Substitutions in a minibinder against a Bacteroidia 3-hydroxyacyl-ACP dehydratase

A loop histidine, set between a glycine and a phenylalanine, was the most distinctive residue of this site on 3-hydroxyacyl-ACP dehydratase, a fatty acid synthesis enzyme from Bacteroidia. All structures and effects described here came from a structure prediction model, and binding was never measured.

Target sequence: MLLNKLYTYEQVESELPSTLKFKVSINAGHEIFEGHFPGNPITPGVCQMEMVKEILSDHLSQDLFFNSISDMKFISMWEPKESELVFVDIAHKMTEDVYKINAKIYGESTVYFKLKGNANVSE

Starting binder, 75 residues: MPDEDITEEEFRRLIREPMSREENIRMAIRILRENPDSLRRIIAADYFLMRANAEDEEEAEELAREYLERFKRAQ

Computed backbone of the complex, before any changes:
């Protein structure tokens, strides 16, 4: 789990009733940053995708996995030392045992990542 | 018993497979599902996710070289 190693999170109040909002603290000292990139830590894109899945799974107390991703955009580089706190918005809807997910990772004035996808619950 | 991680030989083989954008994204998802705590799996999965967004073969080749080097250094 990246949770509690790369990042920690807490739920905060969302201004949108259909959207969960989380505040995320990134561990800029995590070993992944030694090689990504030496002297210039940048949060890997795959970690951002995994973070969305892990946070929602932990929040719902369900083991989720992405079965498809219909849209994925890396908008700005997330530099952990310049943005140690970010927000994650997750909108989700259950239809026929599949979660349709729409998520965004962003800072005060910068959007880092957007994702639309579908996740199943693991048995 | 130690869990087997993705090997350098396996990663090199996967890099050489021609894949669409969607196939690259599914590969990234699959690699992480097996062990999201593995530094080597994080590196390999991130390669496929970044390759899915690469605009041409020159960019994809540069990504492959950079990520393979990082993969080899990771334990």
């Amino acid at each position: 789990m990246l949770l509690n190693k790369l990042y920690t999170y807490e739920q905060v109040e969302s201004e949108l009733p259909s959207t969960l909002k989380f505040k995320v603290s990134i561990n800029a000292g995590h070993e992944i940053f030694e090689g990504h990139f030496p002297g210039n830590p940048i949060t890997p894109g795959v970690c951002q995708m995994e973070m969305v899945k892990e946070i929602l799974s932990d929040h719902l107390s369900q083991d989720l996995f992405f079965n498809s991703i219909s849209d994925m955009k890396f908008i700005s580089m997330w530099e952990p030392k310049e943005s140690e706190l970010v927000f994650v918005d997750i909108a989700h809807k259950m239809t026929e045992d599949v979660y349709k997910i729409n998520a965004k990772i962003y800072g005060e004035s910068t959007v880092y990542f957007k994702l639309k996808g579908n996740a199943n619950v693991s048995e | 018993m130690p869990d087997e991680d993705i090997t350098e030989e396996e990663f090199r083989r996967l890099i050489r497979e021609p894949m669409s954008r969607e196939e690259n994204i599914r590969m990234a998802i699959r690699i992480l599902r097996e062990n999201p705590d593995s530094l080597r799996r994080i590196i390999a999965a991130d390669y496929f996710l970044m390759r899915a967004n690469a605009e041409d073969e020159e960019e994809a080749e540069e990504l492959a070289r950079e990520y393979l080097e990082r993969f080899k250094r990771a334990q």

That histidine was target H36. The binder's helix 2 lay across target V46, M49, E50 and the strand residues from F65 to M72. Its helix 3 ran from target I32 past V46 to F74, and its helix 4 met the histidine loop. Each round altered the template, meaning the best design so far, and was compared with it. All substitutions were in the binder.

Round 1. I29→V and R33→V, both in helix 2, sharply decreased predicted affinity. I29 had rested against target M49, F66 and I69, whereas valine reached only M49. R33 had lain on target F65, and its replacement merely grazed target E50. The shorter side chains probably left the strand poorly covered, though their shares of the loss could not be separated.

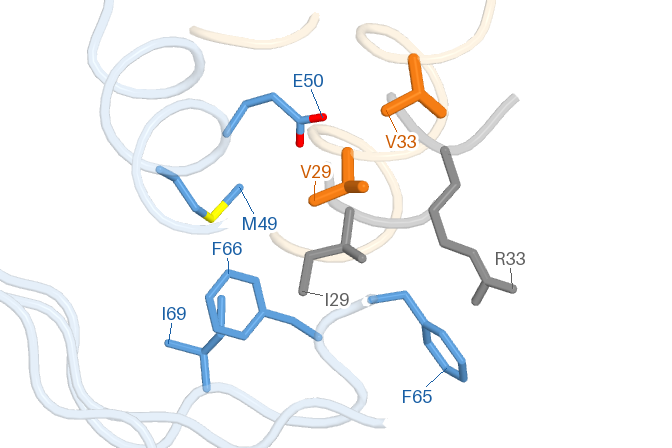
I29→V and R33→V near target M49, F65, F66 and I69, with old side chains gray, new ones orange and target residues blue. Dashes in these pictures mark polar contacts in a single prediction; the description keeps to bonds found in a majority of the models.

Round 2. With R21→A in helix 2 and I42→T in helix 3, the binder was much less likely to bind, by the model. Alanine could not replace the hydrogen bond from R21 to the backbone of target M72. Threonine kept the contact with target I32 and added target P44, but brought a hydroxyl into largely nonpolar surroundings. Either change could have been responsible.

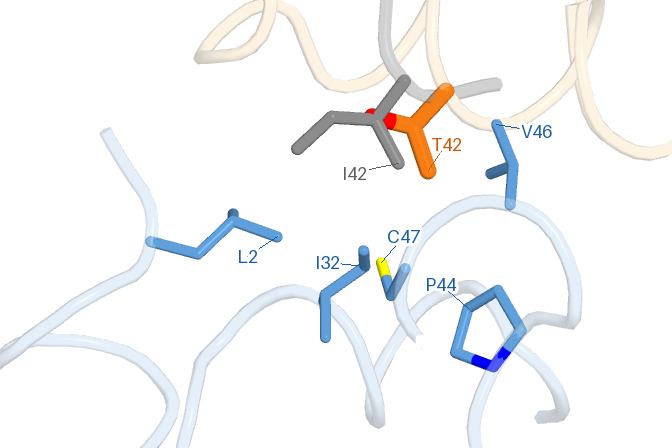
I42→T beside target I32, P44 and V46.

Round 3. R33→K alone lowered predicted affinity. Arginine had packed against target F65, while lysine only brushed F65 and S122. Since the charge was retained, the loss suggested that arginine's longer reach and flat guanidinium group mattered against the aromatic ring.

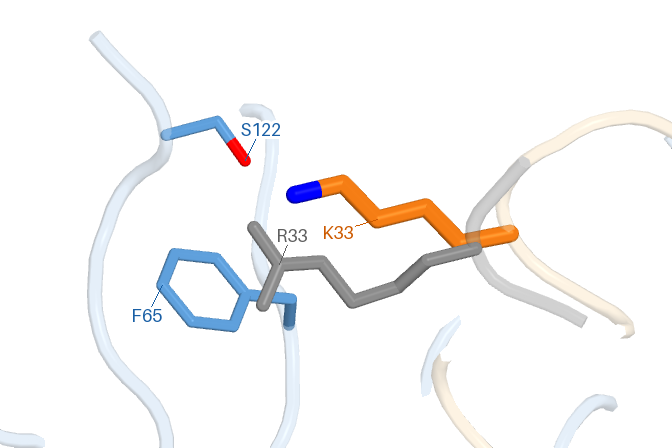
R33→K beside target F65 and S122.

Round 4. Predicted affinity increased with L32→I in helix 2 and N53→M in helix 3. Binder I32 met target V46 and E50, as leucine had. N53 had scarcely reached target M72 and F74, but methionine settled against F74, and binder P36 also gained contact with target L2. A flexible nonpolar side chain on an aromatic ring was a plausible source of the gain, although neither substitution was tested alone. Both were carried into the new template.

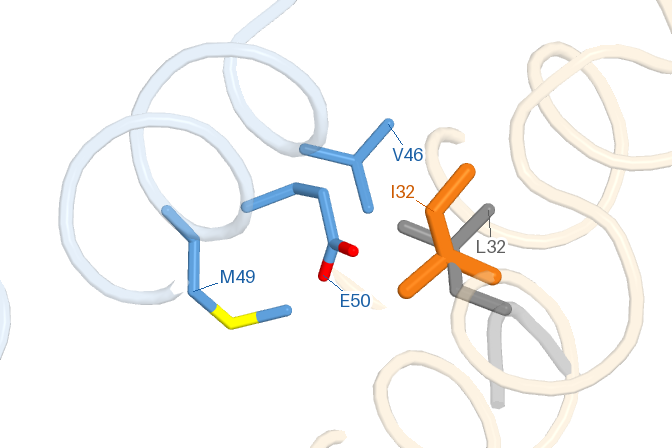
L32→I beside target V46, M49 and E50.

Round 5. R26→Q in helix 2 left predicted affinity about the same. In this template R26 had no stable target contact, although it had bonded to the backbone of target N67 in the starting design. Glutamine made that hydrogen bond, while the one between binder R70 and target H36 disappeared. The exchange brought no evident advantage, and the template kept arginine.

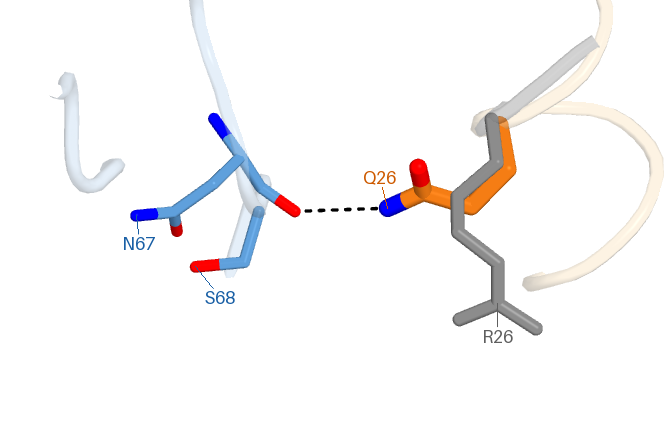
R26→Q beside target N67 and S68.

Round 6. R70→I in helix 4 made the design more likely to bind, by the model. Arginine had hydrogen bonded to target H36 and the backbone of G35, whereas isoleucine packed against target G35 and F37. Nearby, binder D46 gained a hydrogen bond to H36, binder E66 met F37, and binder I43 reached target I32. A compact nonpolar residue apparently let the loop sit more closely against the binder, with aspartate serving as a polar partner for the histidine. This design became the template.

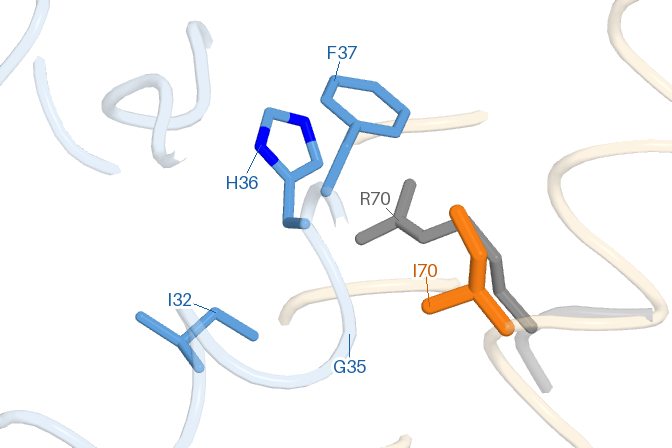
R70→I beside target G35, H36 and F37.

Round 7. Predicted affinity hardly moved with R33→W. In this template arginine lay on target F65 and hydrogen bonded to target S122. Tryptophan packed against both without the bond, and binder I29 also reached F65. Together with the lysine result, this suggested that a broad, flat side chain mattered more here than positive charge. The substitution was not kept.

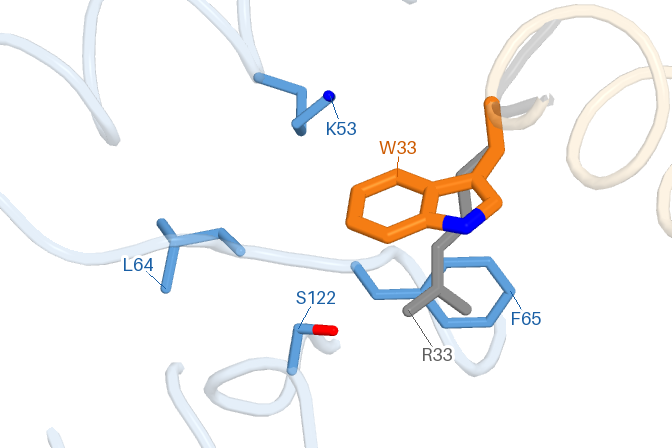
R33→W beside target F65 and S122.

Round 8. L49→S in helix 3 decreased predicted affinity. Leucine had filled the space among target V46, M49, M72 and F74, and serine touched only F74. The small polar side chain probably left this hydrophobic patch underfilled.

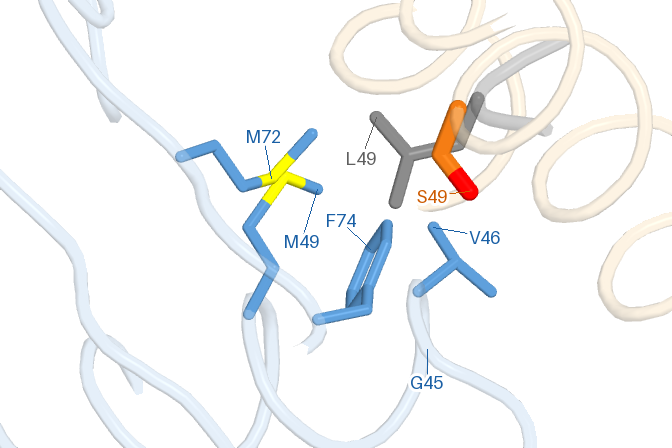
L49→S among target V46, M49, M72 and F74.

Round 9. The model rated binding less likely after D37→Y, in the loop following helix 2, and L39→F, in helix 3. Tyrosine preserved the packing on target M1 and K5 and the hydrogen bond to the M1 backbone, but could not form aspartate's salt bridge with K5. Phenylalanine retained target I32 and lost target E31. The missing charge, the added bulk or both may have been the cause.

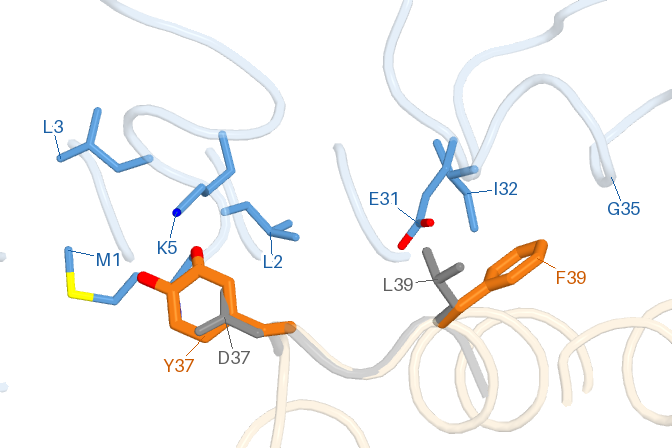
D37→Y and L39→F near target M1, K5, E31 and I32.

Round 10. Pairing I29→V with I70→R reduced predicted affinity. Valine still touched target M49 and F66 this time. The restored arginine lay against target H36 in place of G35 and F37, and binder I43, D46 and M53 lost their packing on target I32, P44 and F74, respectively. This agreed with the preference for isoleucine in round 6, and left the cost of valine itself uncertain.

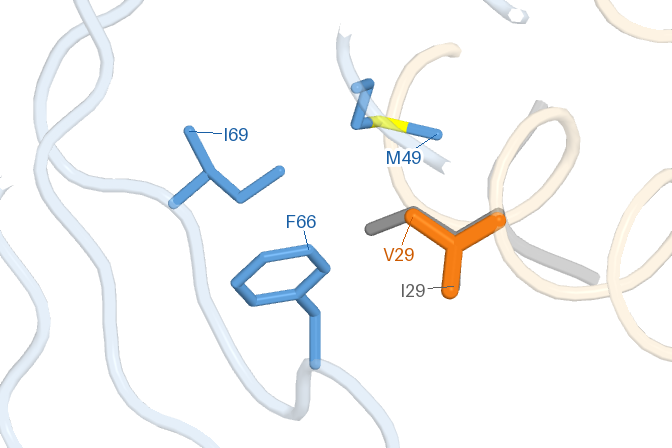
I29→V beside target M49, F66 and I69.

Round 11. A large drop in predicted affinity followed I42→L in helix 3 and Y67→E in helix 4. Leucine kept target I32 and added target L2, but glutamate lost the hydrogen bond that Y67 had made to target H36. Binder D46 also lost its bond to H36, and binder A45 and E66 came away from target V46 and F37. A weakened hold on the histidine loop was a reasonable explanation, though leucine's different branching may have contributed.

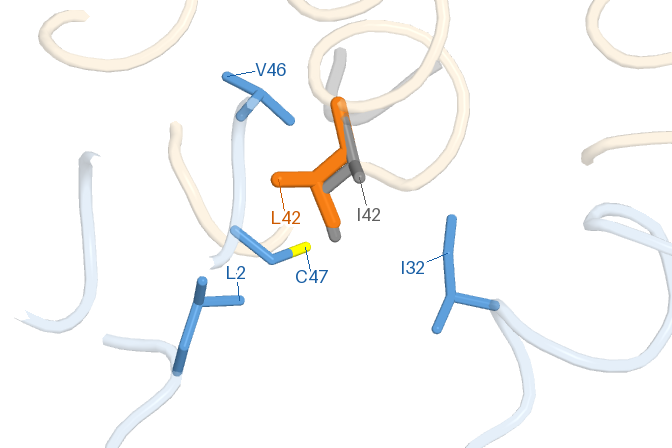
I42→L beside target L2, I32 and V46.

Round 12. I32→F made the binder less likely to bind, by the model. The ring kept the contacts with target V46 and E50 and added target L2, so the contacts did not explain the decline. It may have been too bulky for a space that accepted leucine and isoleucine.

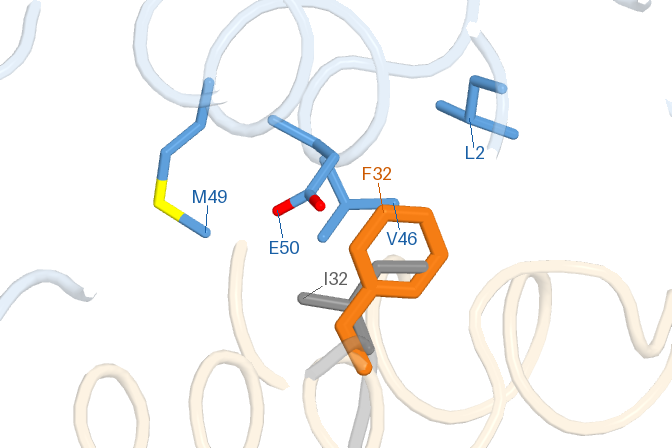
Binder I32→F beside target L2, V46 and E50.

Round 13. Predicted affinity fell with M50→E in helix 3 and I70→F in helix 4. Methionine had packed on target F74, while glutamate found no lasting partner. Phenylalanine touched target I32, G35 and H36 but not F37, and binder I43 lost target I32. Both placing a charge near F74 and crowding the loop were plausible costs.

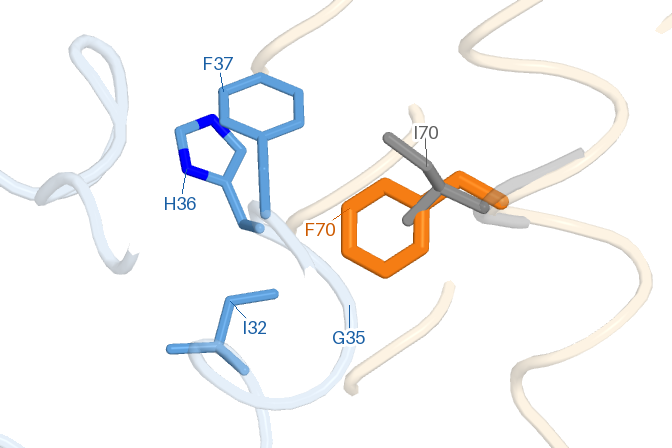
I70→F beside target I32, G35, H36 and F37.

Round 14. After L49→M, the design was about as likely to bind as the template, by the model. Methionine covered target V46, M49, M72 and F74 as leucine had and added target G45, while binder R33 lost its hydrogen bond to target S122. The patch seemed to accept either nonpolar side chain, and leucine stayed in the template.

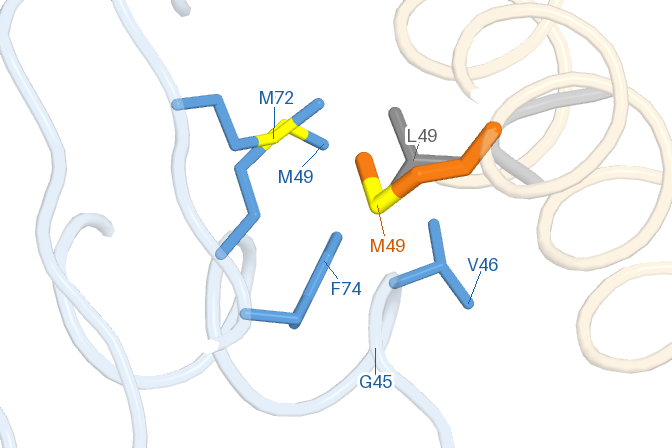
L49→M among target G45, V46, M49, M72 and F74.

Round 15. L49→Q with E66→R in helix 4 greatly decreased predicted affinity. Glutamine kept much of leucine's packing and hydrogen bonded to the backbone of target V46, but lost target M49. Binder M50 and M53 both left target F74. Arginine touched target F37 as glutamate had. Burying a polar amide was the likelier problem, given the serine and methionine results, but the charge reversal could not be excluded.

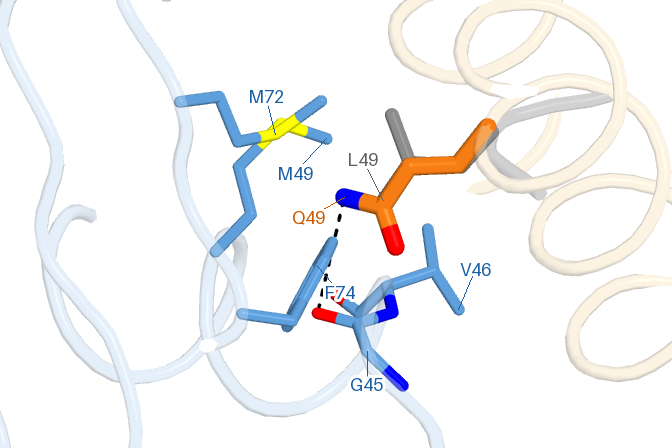
L49→Q among target G45, V46, M49, M72 and F74.

Round 16. R26→I and E66→M produced no clear change in predicted affinity. Isoleucine gave up the hydrogen bond that R26 made to the backbone of target N67 in this template, and methionine took over glutamate's packing on target F37. Both positions appeared tolerant, unless a gain had offset a loss. Neither substitution was retained.

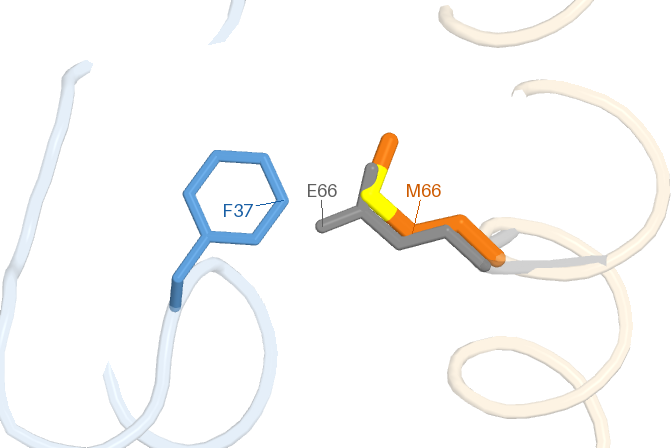
E66→M beside target F37.

Round 17. By the model, binding became far less likely with I32→H and M53→I. Histidine still met target V46 and E50, but was more polar than the residue it replaced. The shorter isoleucine at position 53 made only glancing contact with target M72 and F74. Binder I29 also lost target F66, and binder R33 its bond to target S122. Both substitutions may have loosened the packing.

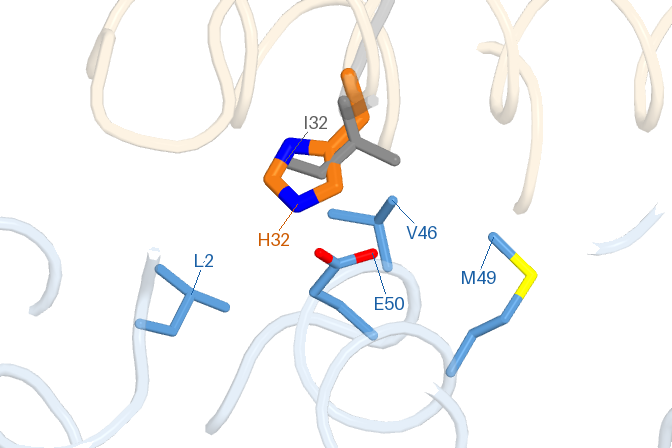
Binder I32→H beside target L2, V46, M49 and E50.

The best design overall came from round 6 and carried L32→I, N53→M and R70→I. Its predicted affinity was much higher than that of the starting binder, and the model was confident in its interface.

Final sequence: MPDEDITEEEFRRLIREPMSREENIRMAIRIIRENPDSLRRIIAADYFLMRAMAEDEEEAEELAREYLEIFKRAQ

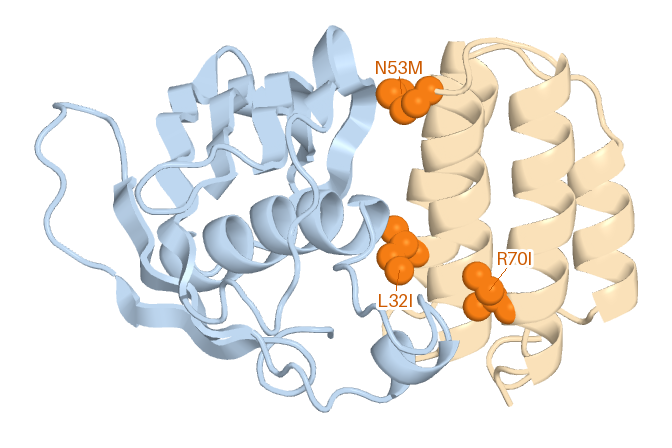
The final complex, with the target pale blue, the binder pale orange and side chains that differ from the start as orange spheres.

The predictions favored a well-filled nonpolar center. Binder position 49 needed leucine or methionine against target V46, M49, M72 and F74, and position 32 did better with isoleucine than with a ring beside target V46. The best design also had methionines at 50 and 53 on target F74, I29 on target M49 and F66, and L39, I42 and I43 around target I32, although support for these came from combined substitutions or contacts alone.

At the histidine loop, the model preferred isoleucine to arginine at binder position 70, against target G35 and F37, with binder D46 and Y67 hydrogen bonding to H36. At the edges, it favored arginine or tryptophan over lysine at position 33 on target F65 and, less certainly, an aspartate at 37 facing target K5. Positions 26 and 66 appeared to leave some room for variation. The changes to avoid, by these predictions, were polar or undersized residues in the hydrophobic center, extra bulk at position 32, and probably any loss of the hydrogen bonds to target H36.